The target is a STAS domain-containing protein from Halobacteria.

Target sequence: MNDDTHLSLMRVGENMIASLPPHPSDSTIDELQERVLTRLNQTDAERINGVILDVESVQTVDSFFARTIVETAKMVELMGVRPVLVGISPPIAITATELGFDLGNIDTALNTDTALDMLSDDIQ

Starting binder sequence: SLDEVIEELKELMEEAVEEEDEEFMNSIVSAFKFLLKLYGGGDEEIEEEMKEILKDHLEELKNDKDEDVDEEIVDEFIELLDEGYEEVVRNQ

This is the structural model for those sequences.
């Protein structure tokens, strides 16, 4: 039960995966954004090349959630890091659209394995 | 899953028709186009099936004698779905 209220941050290779529980509180959603951006701002840490924002488990969707997730992806991109949204559901897609966001400008994938493959593609 | 996405879209479309909310209808169509790309992945059979299932659902709402639906709104919704589908397929 208590594990359903915690966000998860993990590093896989050069990428970070941030996951939310099924019913995240506003403070949990804010914490995800803060921890992701704080990690990317650490100049003395190993570089993060991509950030996967995994919302596949999220069942409670409102304007605050949708706004914060999309804004986090945009902030990650502005920092020169590749964002990938994983697990976008129709309620999330609709809510983001109603808020004026264009999801077509953010990389998306069905699952984290596909997202990691997208981030590992390197043209030399 | 694809089946879950289709069922959620059906429910949202019913709500938009019932409320006669044209802004909501446009948001649903935008989400539909995005979800076609995500779940269809360029597979024309899957993408056409997604569109046809949703269109058939809207036709059922229009023809349901127990529903007090505005047929003009449903027809508009069907046209928006067709246009969105064609836009996605054309760009693949």
């Amino acid at each position: 039960m208590n594990d359903d209220t915690h966000l998860s941050l993990m590093r896989v290779g050069e990428n970070m995966i941030a996951s939310l529980p099924p019913h995240p509180s506003d403070s949990t959603i804010d914490e995800l954004q803060e921890r992701v951006l704080t990690r990317l701002n650490q100049t003395d840490a190993e570089r993060i090349n991509g950030v996967i924002l995994d919302v596949e488990s999220v069942q409670t969707v409102d304007s605050f959630f949708a706004r914060t997730i999309v804004e986090t992806a945009k902030m990650v991109e502005l920092m020169g890091v590749r964002p990938v949204l994983v697990g976008i559901s129709p309620p999330i897609a609709i809510t983001a659209t109603e808020l004026g966001f264009d999801l077509g400008n953010i990389d998306t994938a069905l699952n984290t394995d596909t997202a990691l493959d997208m981030l590992s593609d390197d043209i030399q | 899953s694809l089946d879950e996405v289709i069922e959620e879209l059906k429910e949202l479309m019913e709500e938009a028709v019932e409320e006669e909310d044209e802004e909501f209808m446009n948001s649903i169509v935008s989400a539909f186009k995005f979800l076609l790309k995500l779940y269809g992945g360029g597979d024309e059979e899957i993408e056409e099936e997604m569109k046809e299932i949703l269109k058939d659902h809207l036709e059922e709402l229009k023809n349901d004698k127990d529903e007090d639906v505005d047929e003009e709104i449903v027809d508009e919704f069907i046209e928006l779905l067709d246009e969105g589908y064609e836009e996605v397929v054309r760009n693949q």

All structures and effects on binding described here were computed rather than measured, and they may be mistaken.

The first candidate carried S27A, at a serine in the binder's second helix that lay against the target's E98. Predicted binding was essentially unchanged. The alanine still touched E98, although the binder's S30 lost its contact with the target's T97. The serine hydroxyl therefore seemed to contribute little here. With nothing gained, the starting design remained the best design so far.

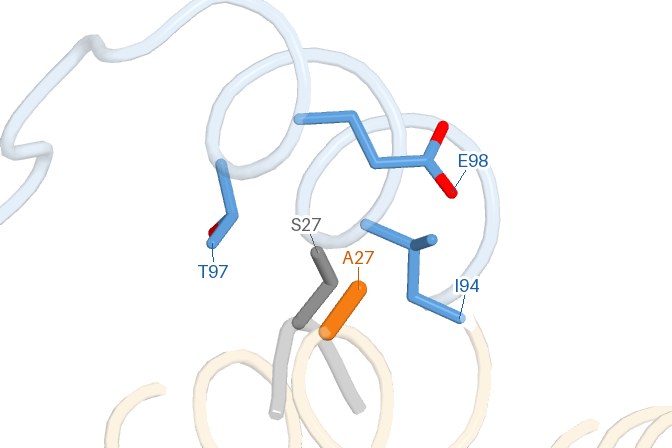
Close-up of S27A, with the old side chain in gray, the new one in orange and the target's I94, T97 and E98 in blue. The close-ups each come from a single predicted structure, whose polar contacts are dashed; the description keeps to bonds found in a majority of the models.

Two turns along the same helix, L35I replaced a leucine that rested on the target's P90. This reduced predicted binding, and the binder could no longer be placed reliably on the target. Isoleucine matches leucine in size and is similarly hydrophobic, so shape was the likely cause: it branches right beside the backbone, which may fit poorly against the proline ring. The replacement was dropped.

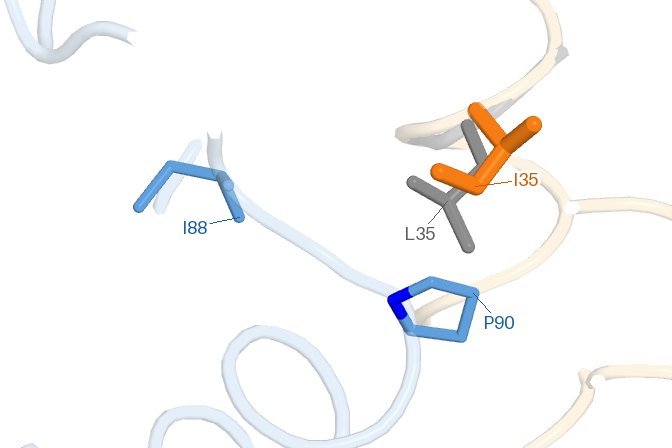
The binder's L35I beside the target's I88 and P90.

L38M altered another leucine of the second helix, one that sat against a target loop at T108, A109 and L110. Predicted binding was greatly reduced. No dependable model of the complex emerged, so the methionine's contacts were unknown. Leucine's compact, forked end may fill this site in a way that a longer, more flexible chain cannot, and the binder kept L38.

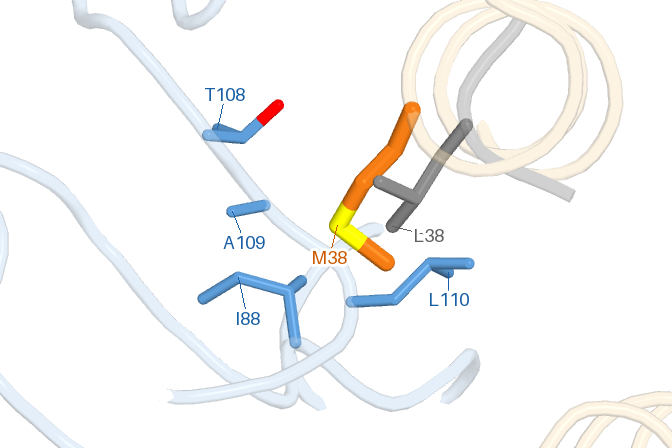
L38M shown with the target's I88, T108, A109 and L110.

In the binder's first helix, E8F put an aromatic ring in place of a glutamate that touched the target's P90 and P91. It made no appreciable difference to predicted binding and was not kept. The phenylalanine covered both prolines and also reached the target's I94. Elsewhere, the binder's S27 gained a backbone hydrogen bond to target T97 and its L35 met target A93, while its L9 came away from P90. The interface seemed to have rearranged around the ring without net benefit.

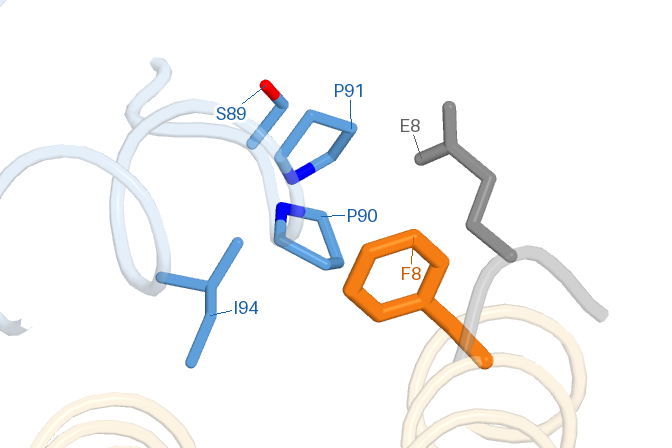
E8F next to the target's S89, P90, P91 and I94.

S27H+A31W+L38W enlarged three side chains along the second helix. On the target, S27 had touched E98, A31 had touched A93 and I94, and L38 had met the loop from T108 to L110. The combination was predicted to impair binding severely, and it was discarded. It gave no trustworthy bound arrangement. Crowding was a plausible cause, especially where a tryptophan replaced a closely seated alanine, but the effects of the three replacements could not be separated.

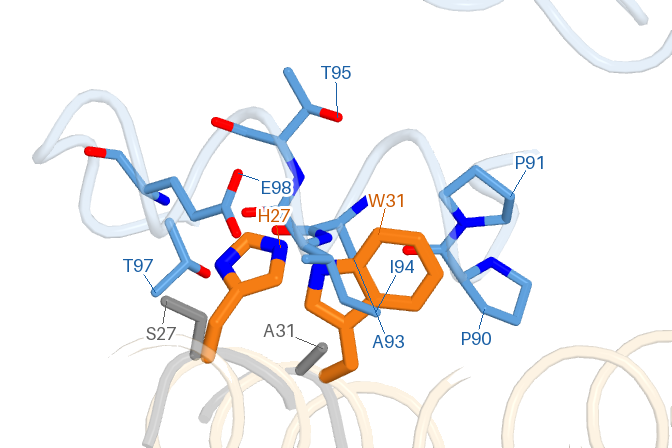
A31W and S27H laid onto the earlier design's pose, near target residues including A93, I94, T97 and E98.

The next candidate, L9K+I28A+S30A, involved both helices. The binder's L9, I28 and S30 had been in contact with the target's P90, I94 and T97, respectively. Predicted binding was sharply reduced, and the binder's position on the target became uncertain. Putting a charge at one hydrophobic position while shrinking another could have weakened the interface or the binder's own core, though no single replacement could be blamed. The starting design stayed in place.

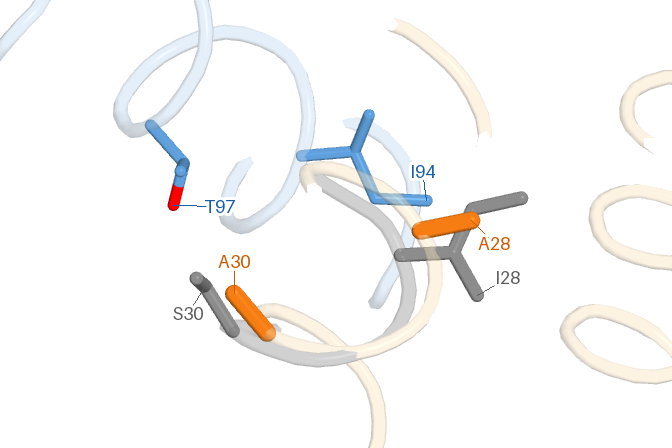
S30A and I28A superimposed on the earlier design's pose, with the target's I94 and T97.

S30E exchanged the second-helix serine that touched the target's T97 for a longer, acidic residue. Predicted binding was improved, and this candidate became the best design so far. The glutamate touched the same threonine and found no new partner, so the contacts alone did not explain the gain. Glutamate favors a helix more than serine does, and it may have steadied this segment while offering T97 more side chain to lie against.

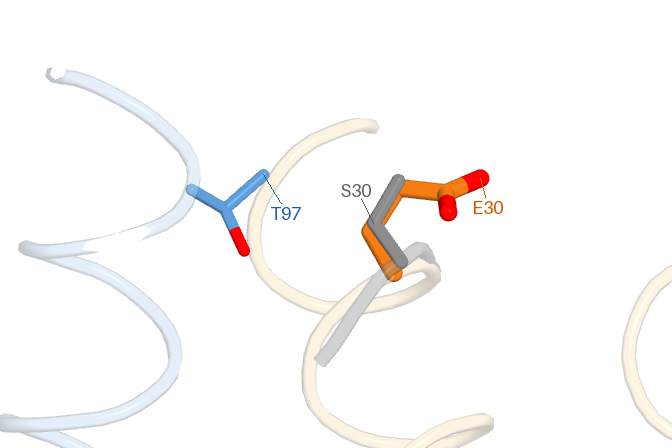
The binder's S30E beside the target's T97.

With E30 carried forward, L35M gave the binder an unbranched side chain where leucine had met the target's P90. The replacement was predicted to improve binding. Methionine held on to P90 and extended to I88 and S89 in the adjoining target loop. Its slender, flexible chain probably reached along a surface that the forked leucine could not follow. The best design so far now contained S30E+L35M.

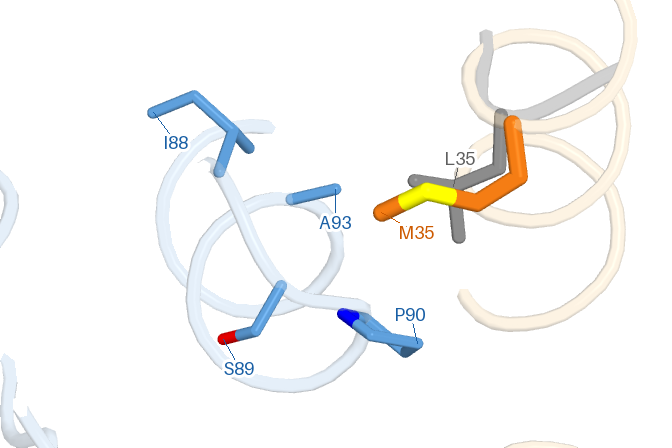
L35M with the target's I88, S89, P90 and A93.

V5A shortened a valine near the start of the first helix that also leaned on the target's P90. Predicted binding was reduced, so this candidate was set aside. The alanine still touched P90, but the binder's M35 lost target I88 and its L38 lost target T108. In this sequence context, the smaller side chain may have let the binder settle at a different angle, loosening the second helix's hold on the target loops.

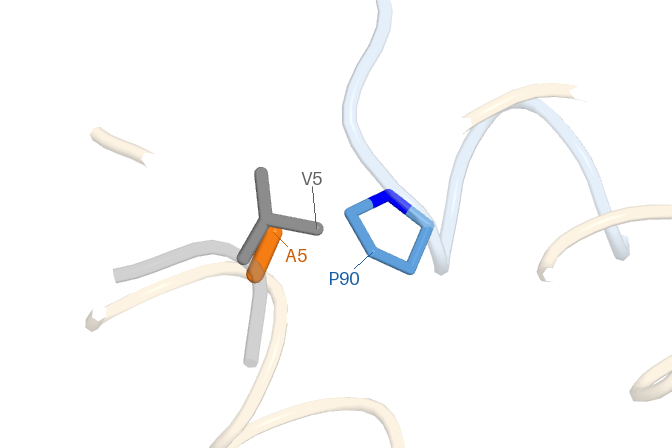
The binder's V5A next to the target's P90.

I28V removed a single carbon from a second-helix isoleucine that, in the best design so far, only grazed the target's I94. A large reduction in predicted binding followed, and the isoleucine was retained. The valine actually made fuller contact with I94, and the binder's L12 gained a contact with target P90, so the contacts did not account for the loss. One possibility was that I28 mattered mainly for packing within the binder, supporting the helices that faced the target.

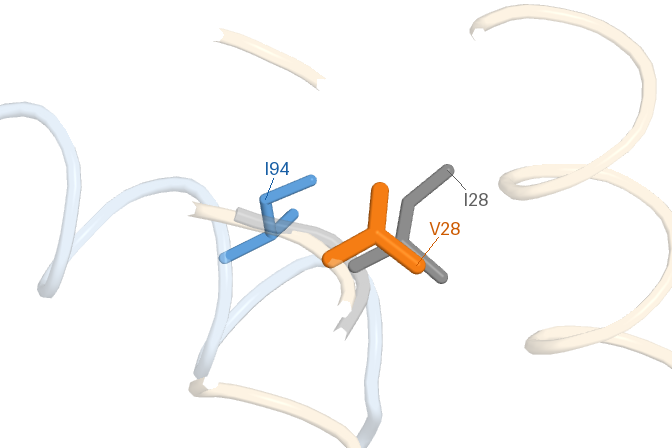
I28V shown against the target's I94.

In L9F+E30I+F34W, the outgoing L9 had touched the target's P90, E30 had touched its T97, and F34 had nestled among its I88, L103 and T108. Together the replacements reduced predicted binding, and none was kept. Each new residue preserved the old contacts, and W34 added target A93 and a hydrogen bond to the backbone of L103. The binder's M35 also reached A93, while its V5 left P90. The bulkier rings may have strained the fit, or the benefit of E30 may have been lost; this candidate could not distinguish between the two.

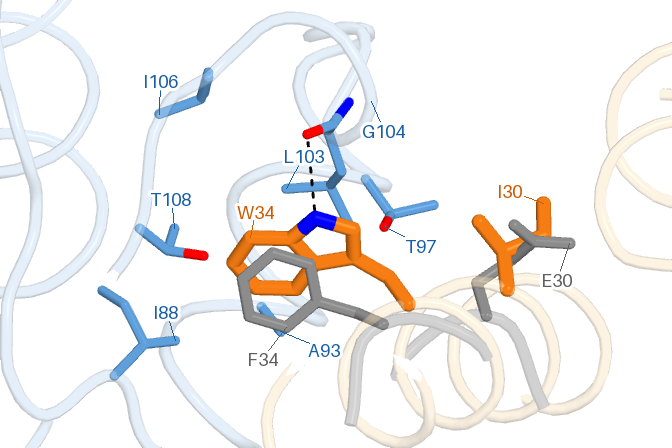
F34W and E30I among target residues including I88, A93, T97, L103 and T108.

E8P placed a proline in the first helix, where glutamate had lain across the target's P90 and P91. It was predicted to impair binding greatly and was rejected. The new residue touched only P90, the binder's M35 slipped off target I88, and its F34 picked up target A93. Proline lacks the amide hydrogen needed for a helical hydrogen bond, so it probably distorted the first helix and shifted the neighboring one.

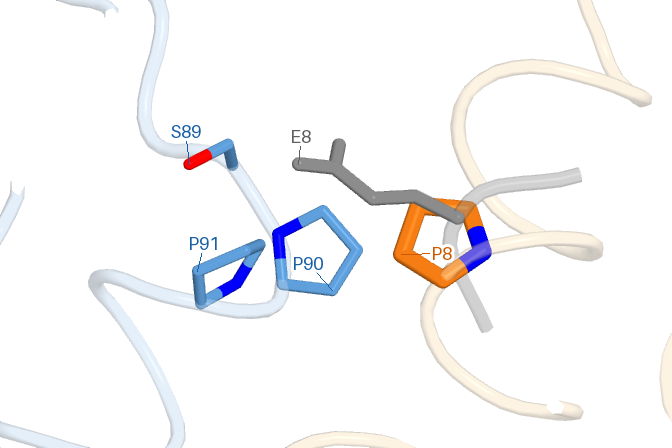
E8P beside the target's S89, P90 and P91.

M35T put a short, polar side chain in place of the binder methionine that spanned the target's I88, S89 and P90. Predicted binding was much reduced. The threonine made no consistent contact with the target, and the binder's A31 lost touch with target A93. Threonine seemed too short to cover this patch, and it shares isoleucine's branch beside the backbone. Methionine stayed.

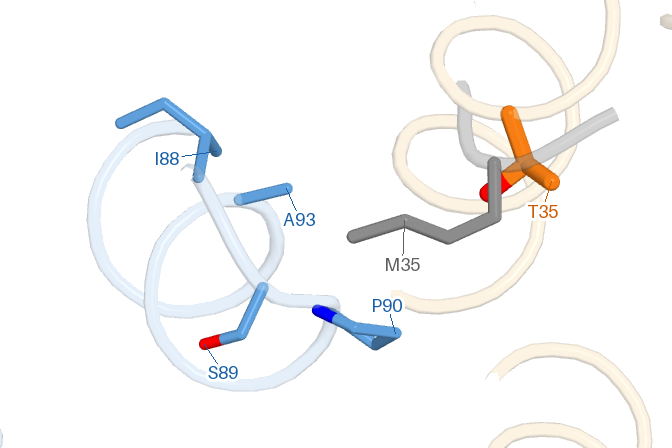
M35T with the target's I88, S89, P90 and A93.

V5A+L12A+E67K combined two smaller residues in the first helix with a charge reversal in a binder loop. V5 had touched the target's P90 and L12 its I94, whereas E67 had no lasting contact with the target. Predicted binding was improved, and all three replacements passed into the best design so far. A5 still met P90, A12 only brushed I94, and K67 likewise found no stable partner, leaving the gain unexplained by contacts. Since V5A alone had been unfavorable, one or both of its companions presumably offset or altered its effect, perhaps through helix seating or overall charge.

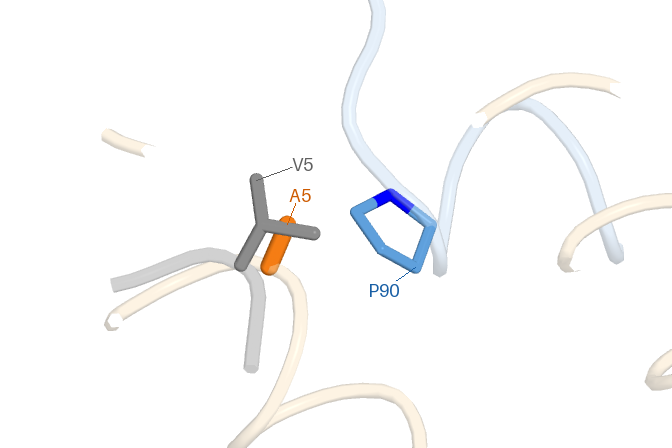
V5A, one of this candidate's replacements, beside the target's P90.

On that background, E8V introduced a small hydrophobic residue for the binder glutamate that contacted the target's P90 and P91. The result was a steep reduction in predicted binding, and E8 was retained. Valine still touched both prolines, but the binder's I28 lost target I94 and its M35 lost target I88. Valine is a poor helix former. Given that phenylalanine had been tolerated here and proline had not, albeit in earlier designs, helix geometry seemed more important at this position than charge.

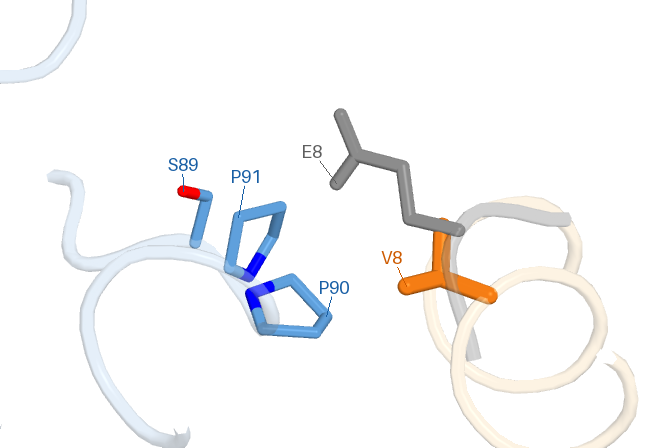
E8V near the target's S89, P90 and P91.

M35K swapped the binder methionine lying along the target's I88, S89 and P90 for another long, unbranched residue. Lysine was predicted to impair binding heavily, and the complex could not be modelled with any certainty. Its charged tip would probably be costly to bury against isoleucine and proline, suggesting that this site needed nonpolar character as well as reach. The replacement was not adopted.

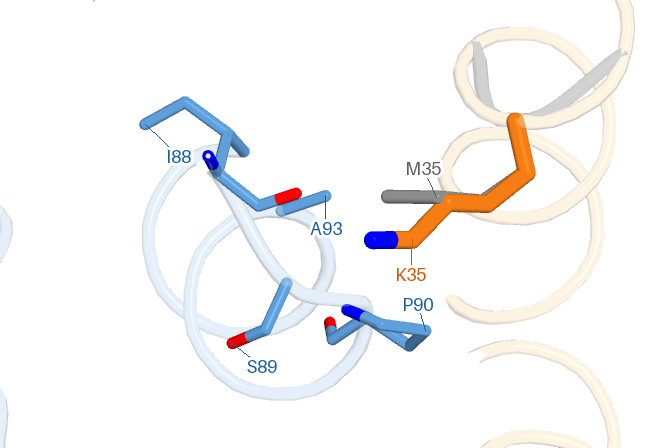
M35K laid onto the earlier design's pose, with the target's I88, S89, P90 and A93.

The best design overall carried V5A+L12A+S30E+L35M+E67K. Its predicted binding was greatly improved over that of the starting design, and its interface was modelled with confidence.

Final binder sequence: SLDEAIEELKEAMEEAVEEEDEEFMNSIVEAFKFMLKLYGGGDEEIEEEMKEILKDHLEELKNDKDKDVDEEIVDEFIELLDEGYEEVVRNQ

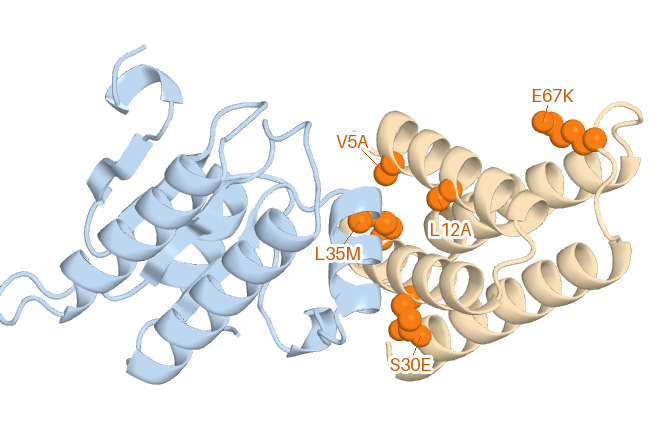
The whole final complex, with the target in pale blue, the binder in pale orange and the side chains that differ from the start as orange spheres.

Against this target, the predictions favored a largely hydrophobic face built from two helices, with the second carrying most of the interface. Binder position 35 did best with methionine, long, unbranched and nonpolar, along the target's I88, S89 and P90. Leucine was preferred at binder position 38, against the target loop from T108 to L110, and isoleucine at 28, beside target I94. The binder's small A31, facing target A93 and I94, and its aromatic F34, among target I88, L103 and T108, were also retained, though alternatives were tested only in combinations. Its F24 and Y39 touched target I94 and L110, respectively, and were never varied. Glutamate was favored over serine at binder position 30, next to target T97, while position 27 accepted serine or alanine.

In the first helix, binder positions 5, 8 and 9 covered the target's P90. Position 8 accepted glutamate or phenylalanine, and alanine at 5 was favored only together with L12A+E67K. The predictions argued against proline or valine at binder position 8, a shorter residue at 28, a charge or a branch beside the backbone at 35, methionine at 38, and adding several bulky side chains to the interface at once.